# Minibinder variants against a Thermoprotei haloacid dehalogenase

The target is a haloacid dehalogenase from Thermoprotei: MSKELTILEKLELLIPGFKGYKQRELIREDDALVRRKVASILDDARLRVERLISSVKRRDITLALRLDDLRLELMKVAQMIRHATYGYAGLFDRVHIDEPELMRLLEMDYRLITQASAILEKVYEMNPTMEPQEFREKLEETFTLLNRLEDNIRLRERMFKTEEVSEGWKSYQ

Starting minibinder: MTPEDRQYMRDVDRALAARAERVIRAAESGRGAREALRDLGRTLVVAQRFLRQDPALEPEAVRRLERRLVEHYRRGARAV

Backbone model:
Amino acid sequence: MSKELTILEKLELLIPGFKGYKQRELIREDDALVRRKVASILDDARLRVERLISSVKRRDITLALRLDDLRLELMKVAQMIRHATYGYAGLFDRVHIDEPELMRLLEMDYRLITQASAILEKVYEMNPTMEPQEFREKLEETFTLLNRLEDNIRLRERMFKTEEVSEGWKSYQ
Amino acid sequence: MTPEDRQYMRDVDRALAARAERVIRAAESGRGAREALRDLGRTLVVAQRFLRQDPALEPEAVRRLERRLVEHYRRGARAV
């Protein structure tokens, strides 16, 4: 038996109450917990960005305006994941999720959370005393990370609507 | 207001003016003018929020600057 935590065990630690899609009645609840966790991390990043804006706007208004673009984009992606709607077909109609599909879903959930966490970490690497060029580089990297997260959020939505998502998963991993 | 407050307000004015110039150049080139104008409009709204939220800035000075920023937008819009 492996000494390392399984992907399910990692998710259970990261998301209080997460059950791992074990029962049809719990699939909606587990999905909602994942979506709320991702959105919460992005909200924390947004709040940090707001503090950065306040700290830099007098010194470098152009940087502050670009940070506000990031603030808005963080808010939009958080709303996108928070309000995802899948309907009642596809995964929610299944009696159970077979093990390969379950593993793909768990891997996607872990990926979304780690991507959101990487965005938050990148935002915390920025500080008001940083050289403007270095600050802007980290800021643009954060936009890139956020675009990748958005792509995976859309892929995840398809997983809940169809059974053909495995091919898309390979391209994003 | 302090000299730093006045410099901040000048920096905001310059940022909007520069974005208006980008709209005008885009209109002259025939490429991307509509997108540049939308960016200028978003920047105007954000700049107004920054100014209105700053307790150190005199309200009359903020109102005067806001009128200048709106004029930068109108100048860009006329070019499109």

All structures here are computed, and every effect on binding is a model's judgment of the interface, with nothing measured.

## Round 1: Phe50Glu

For Phe50Glu, the model expects binding to fall sharply from the starting design, our first reference. Phe50, on binder helix 2, lies against target Ile53, Lys57, Ile61, Ala64 and Leu65. The glutamate variant cannot be placed reliably, probably because burying a charge in this largely hydrophobic patch is costly.

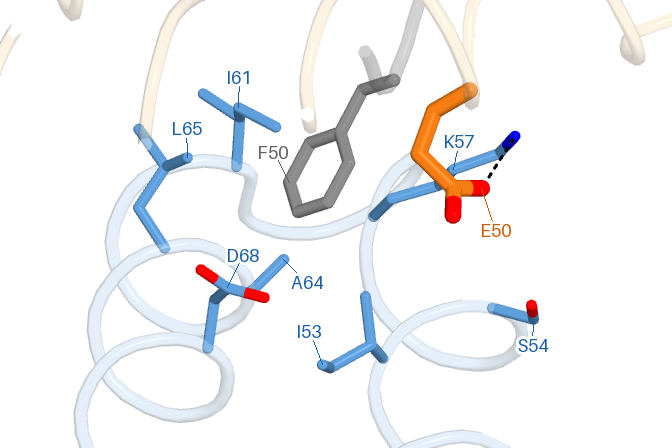
Phe50Glu near target Ile53, Ile61 and Leu65, with the old side chain gray, the new one orange and target residues blue. These views use one predicted model apiece and draw its polar contacts as dashes; the text follows the consensus of the predictions, so the two can differ.

## Round 2: Phe50Leu

Predicted binding after Phe50Leu deteriorates severely. Leucine keeps the position hydrophobic, yet no dependable complex emerges. Greasiness alone seems insufficient: the patch may need the size and flat face of the ring.

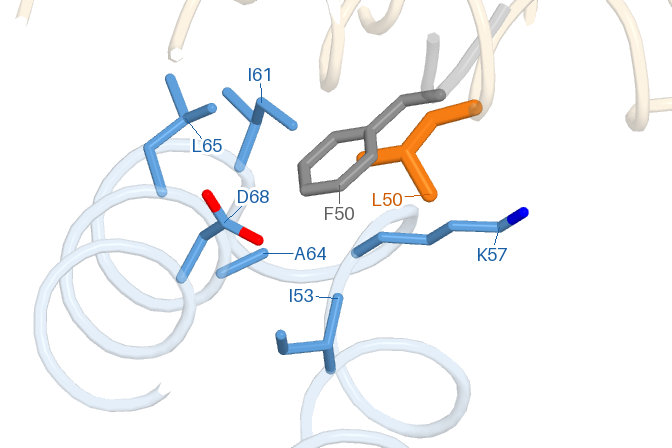
Phe50Leu beside target Ile53, Lys57, Ile61 and Leu65.

## Round 3: Tyr8Lys/Arg49Ser

Modelled affinity following Tyr8Lys/Arg49Ser decreases greatly, and the binder's placement becomes uncertain. In the reference, Tyr8 on helix 1 rests against target Lys57 and Arg58, while Arg49 on helix 2 pairs with target Asp68, close to target Arg71. Lysine brings positive charge toward positive neighbors and serine gives up a salt bridge, so either could be responsible.

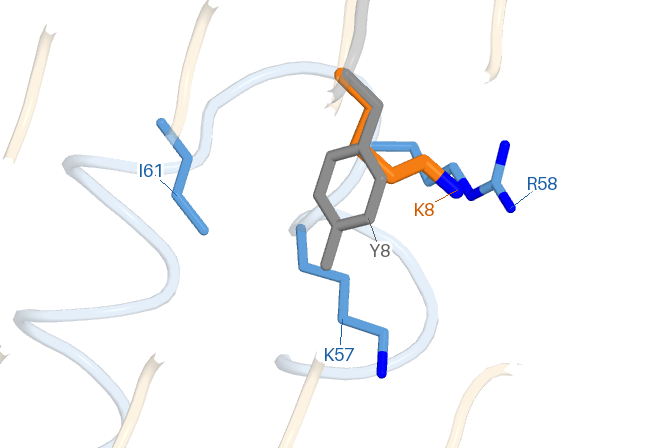
Tyr8Lys laid onto the reference pose, near target Lys57, Arg58 and Ile61.

## Round 4: Ala15Ser/Arg19Lys

Relative to the reference, Ala15Ser/Arg19Lys is predicted to disfavor complex formation. On binder helix 1, Ala15 grazes target Ile61 and Leu65, and serine also brushes target Thr62. Binder Arg19 just reaches target Leu65, whereas lysine finds no lasting partner. These faint contacts don't clearly explain the loss.

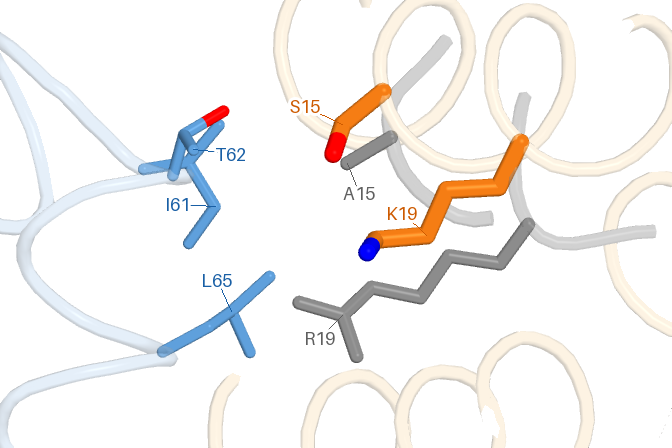
Ala15Ser/Arg19Lys with target Ile61, Thr62 and Leu65.

## Round 5: Tyr8Asp/Arg49Gln

The binder carrying Tyr8Asp/Arg49Gln falls far short of the reference in computed binding, with no trustworthy pose. Aspartate might seem a good match for target Lys57 and Arg58, but it offers their long side chains little to lie against. Glutamine also cannot keep the salt bridge to target Asp68, so the blame can't be assigned.

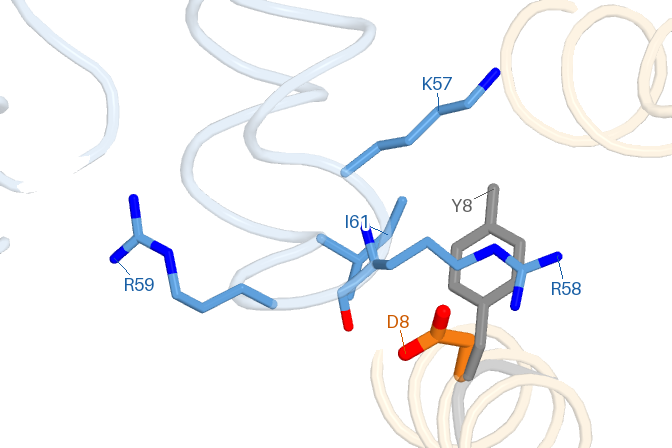
Tyr8Asp superimposed on the reference pose, with target Lys57, Arg58, Arg59 and Ile61.

## Round 6: Thr43Asn

With Thr43Asn, the model expects binding to rise, and this variant becomes the reference. Both side chains sit against target Leu65 from binder helix 2, so the contacts leave the gain unexplained.

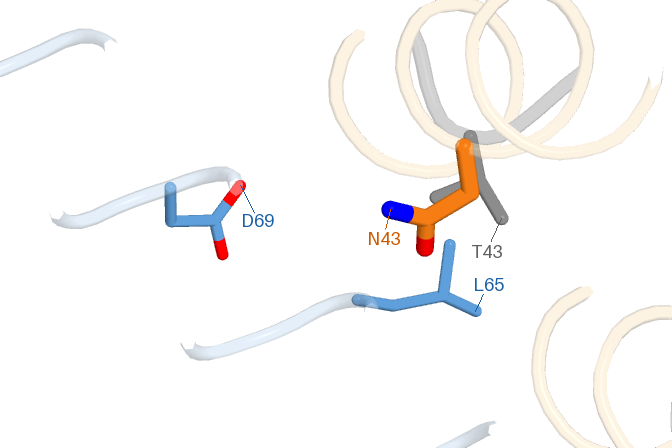
Thr43Asn near target Leu65 and Asp69.

## Round 7: Tyr8Ser

Computed binding after Tyr8Ser worsens drastically, and the model can no longer seat the binder with confidence. This time position 8 changes alone. Serine retains a hydroxyl, which suggests that what matters is the bulky ring lying against target Lys57 and Arg58.

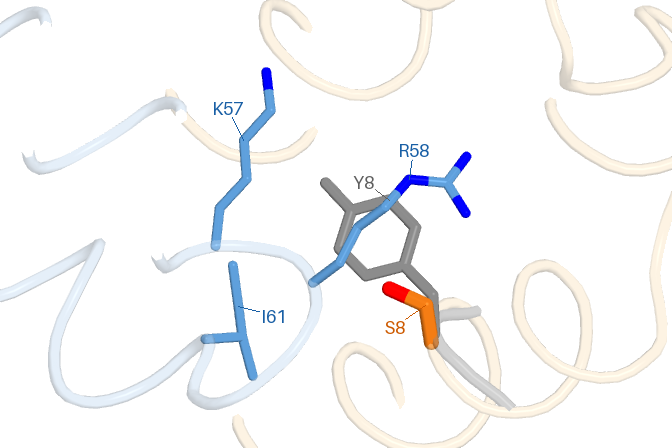
Tyr8Ser overlaid on the reference pose, beside target Lys57, Arg58 and Ile61.

## Round 8: Arg22Glu/Gln53Glu

Predicted affinity following Arg22Glu/Gln53Glu increases, and both edits join Asn43 in the reference. On binder helix 2, Gln53 has no stable partner, but Glu53 forms a salt bridge with target Lys57. Position 22 on helix 1 makes no lasting contact either way. The new charge pair is a plausible contributor, though neither edit is tested alone.

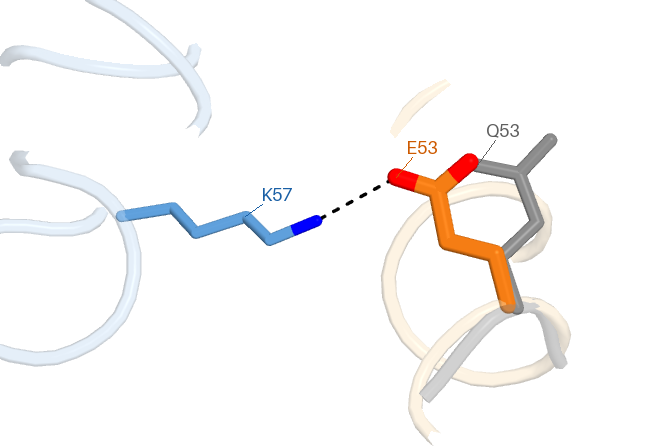
Gln53Glu with target Lys57.

## Round 9: Ala61Thr

Against the reference, Ala61Thr seems to leave modelled complex formation about the same and is not kept. The binder's position 61 is on helix 3, where neither side chain engages the target.

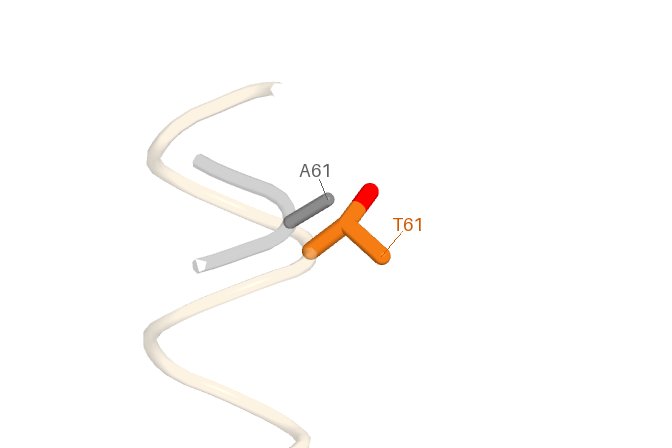
Ala61Thr, with no target residue close enough to draw.

## Round 10: Leu57Asp

The Leu57Asp variant badly underperforms the reference in predicted binding and has no reliable pose. Binder Leu57, in a loop, only skims target Arg58, too little contact to explain the drop. Perhaps the leucine helps organize the loop, which also carries Asp54, a salt-bridge partner of that arginine.

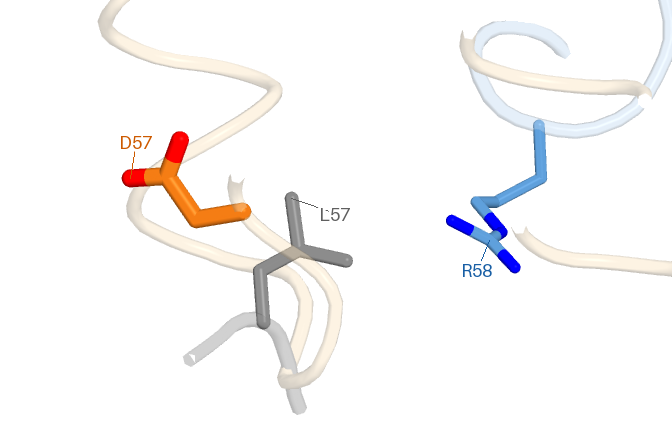
Leu57Asp next to target Arg58.

## Round 11: His72Arg

For His72Arg, the model expects binding to roughly hold, so the reference stands. Neither residue makes sustained target contact from binder helix 3, which fits the neutral result.

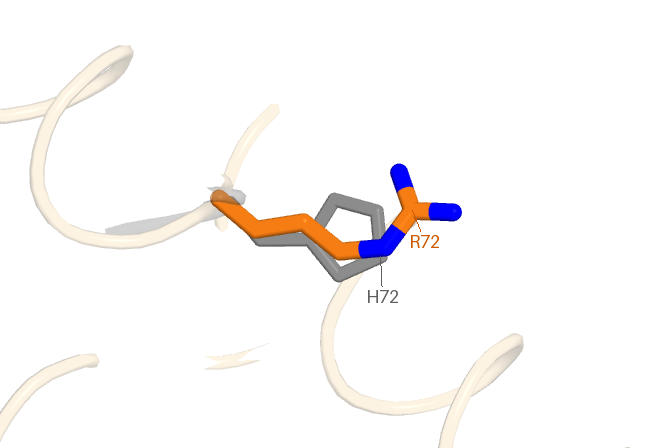
His72Arg, with no target residue in drawing range.

## Round 12: Tyr8Ser

Predicted binding after Tyr8Ser, now tried with Glu22 and Glu53 present, again deteriorates steeply. The ring's packing against target Lys57 and Arg58 gives way to glancing contact with target Arg59 and Ile61.

The interface also shifts. Binder Arg19 and Asn43 gain a salt bridge and a hydrogen bond, respectively, to target Asp69, and binder Arg42 meets target Leu72. Binder Arg49 leaves both target Asp68 and the like-charged Arg71. The new contacts apparently cannot make up for the losses.

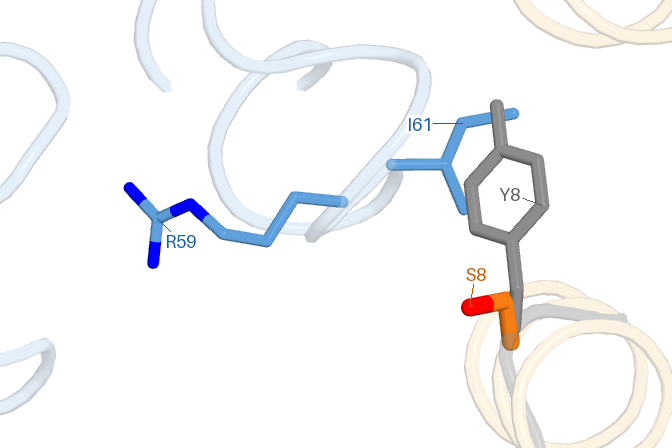
Tyr8Ser near target Arg59 and Ile61, with the old binder laid onto the new pose.

## Round 13: Tyr8Leu/Asn43Thr

Computed affinity following Tyr8Leu/Asn43Thr drops far below the reference. Binder Leu8 keeps target Arg58 but trades Lys57 for Ile61, while position 43 stays against target Leu65. Binder Arg19, Arg42 and Phe50 gain contacts with target Asp69, Leu72 and Leu65, respectively. Leucine may be a poor substitute for the ring, but undoing the favorable edit of round 6 could also contribute.

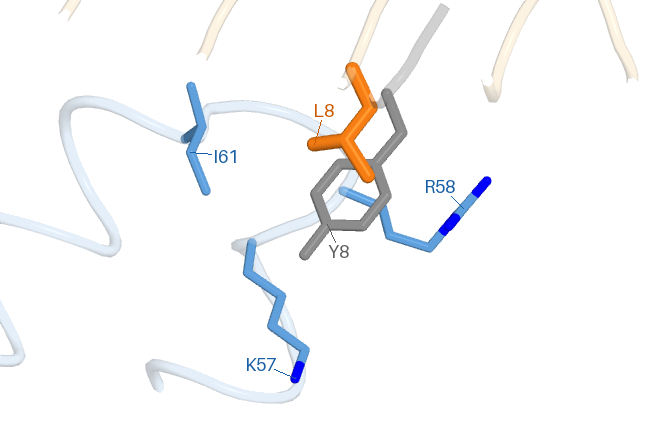
Tyr8Leu with target Lys57, Arg58 and Ile61.

## Round 14: Val46Ala

Relative to the reference, Val46Ala is predicted to favor complex formation, and it is carried forward. On binder helix 2, valine touches target Leu65 and Asp68, whereas alanine keeps only Asp68. Binder Phe50, one turn away, gains packing against both. The smaller side chain may give that ring room to settle.

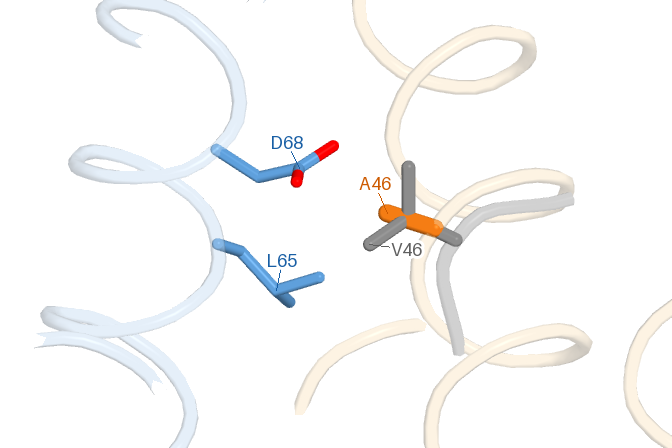
Val46Ala beside target Leu65 and Asp68.

## Round 15: Ala15Val/Val23Thr

The binder carrying Ala15Val/Val23Thr roughly matches the reference in modelled binding, and neither helix 1 edit is kept. Val15 replaces light touches on target Ile61, Thr62 and Leu65 with firmer contact on Ile61, while position 23 stays uninvolved. Either the added packing is worth little or the edits offset each other.

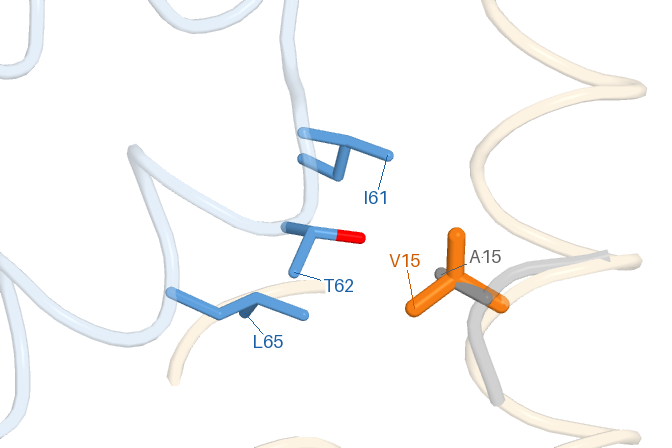
Ala15Val near target Ile61, Thr62 and Leu65.

## Round 16: Ala33Gly

With Ala33Gly, binding is expected to stay about level, and the reference is unchanged. Neither residue has a consistent target partner from this part of binder helix 2. Glycine can destabilize helices, but no clear penalty appears.

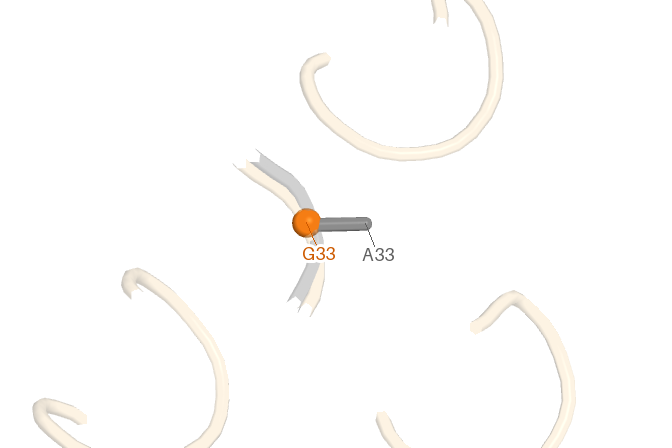
Ala33Gly, with no target residue near enough to show.

## Round 17: Ala15Leu/Phe50Ile

Predicted binding after Ala15Leu/Phe50Ile weakens, so the pair is dropped. Binder Ile50 retains target Ile53, Lys57, Ala64 and Leu65 but loses Ile61 and Asp68. Binder Leu15 presses on target Ile61, which alanine only grazes. Binder Asp54 gains a salt bridge to target Lys57, and binder Arg42 loses one to target Asp69. Leu15 may partly cover for the missing ring, though the two effects can't be separated.

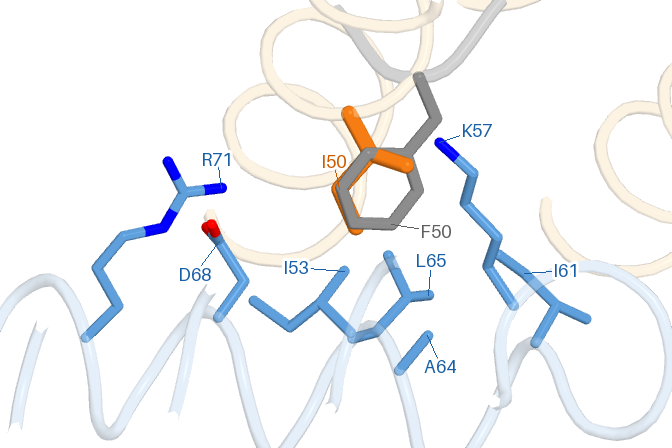
Phe50Ile among target Ile53, Lys57, Ile61, Ala64, Leu65 and Asp68.

## What the target wants from a binder

The best design is that of round 14, carrying Arg22Glu/Thr43Asn/Val46Ala/Gln53Glu and predicted to bind far better than the start: MTPEDRQYMRDVDRALAARAEEVIRAAESGRGAREALRDLGRNLVAAQRFLREDPALEPEAVRRLERRLVEHYRRGARAV

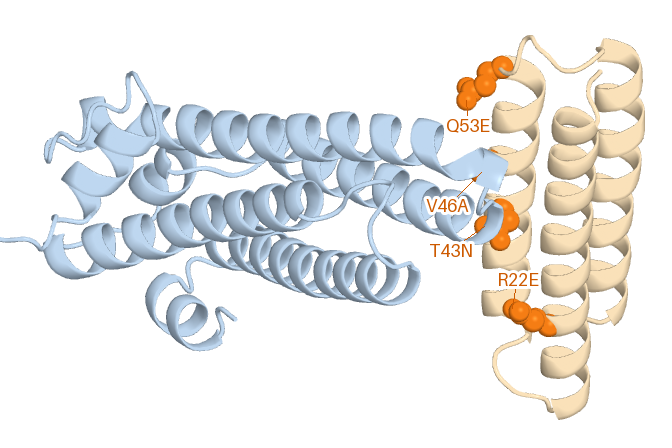
The final complex, with the target pale blue, the binder pale orange and side chains that differ from the start as orange spheres.

The predictions favor two aromatic anchors on the binder: Phe50 in the patch around target Ile53, Ile61, Ala64 and Leu65, and Tyr8 against target Lys57 and Arg58. Nearby, they prefer a small alanine to valine at binder position 46 and asparagine to threonine at 43. Binder Val12, never varied, adds hydrophobic contact with target Ile61.

Around this core, the favored design matches charges. Its Asp5 and Asp54 pair with target Arg58, its Glu53 with target Lys57, its Arg49 with target Asp68 and its Arg42 with target Asp69, although no single edit tests any of these bridges.

The predictions argue against non-aromatic replacements for either anchor, aspartate in place of the binder's loop Leu57, and the Ala15Ser/Arg19Lys pair. The single edits away from the interface, at binder positions 33, 61 and 72, offer no expected benefit.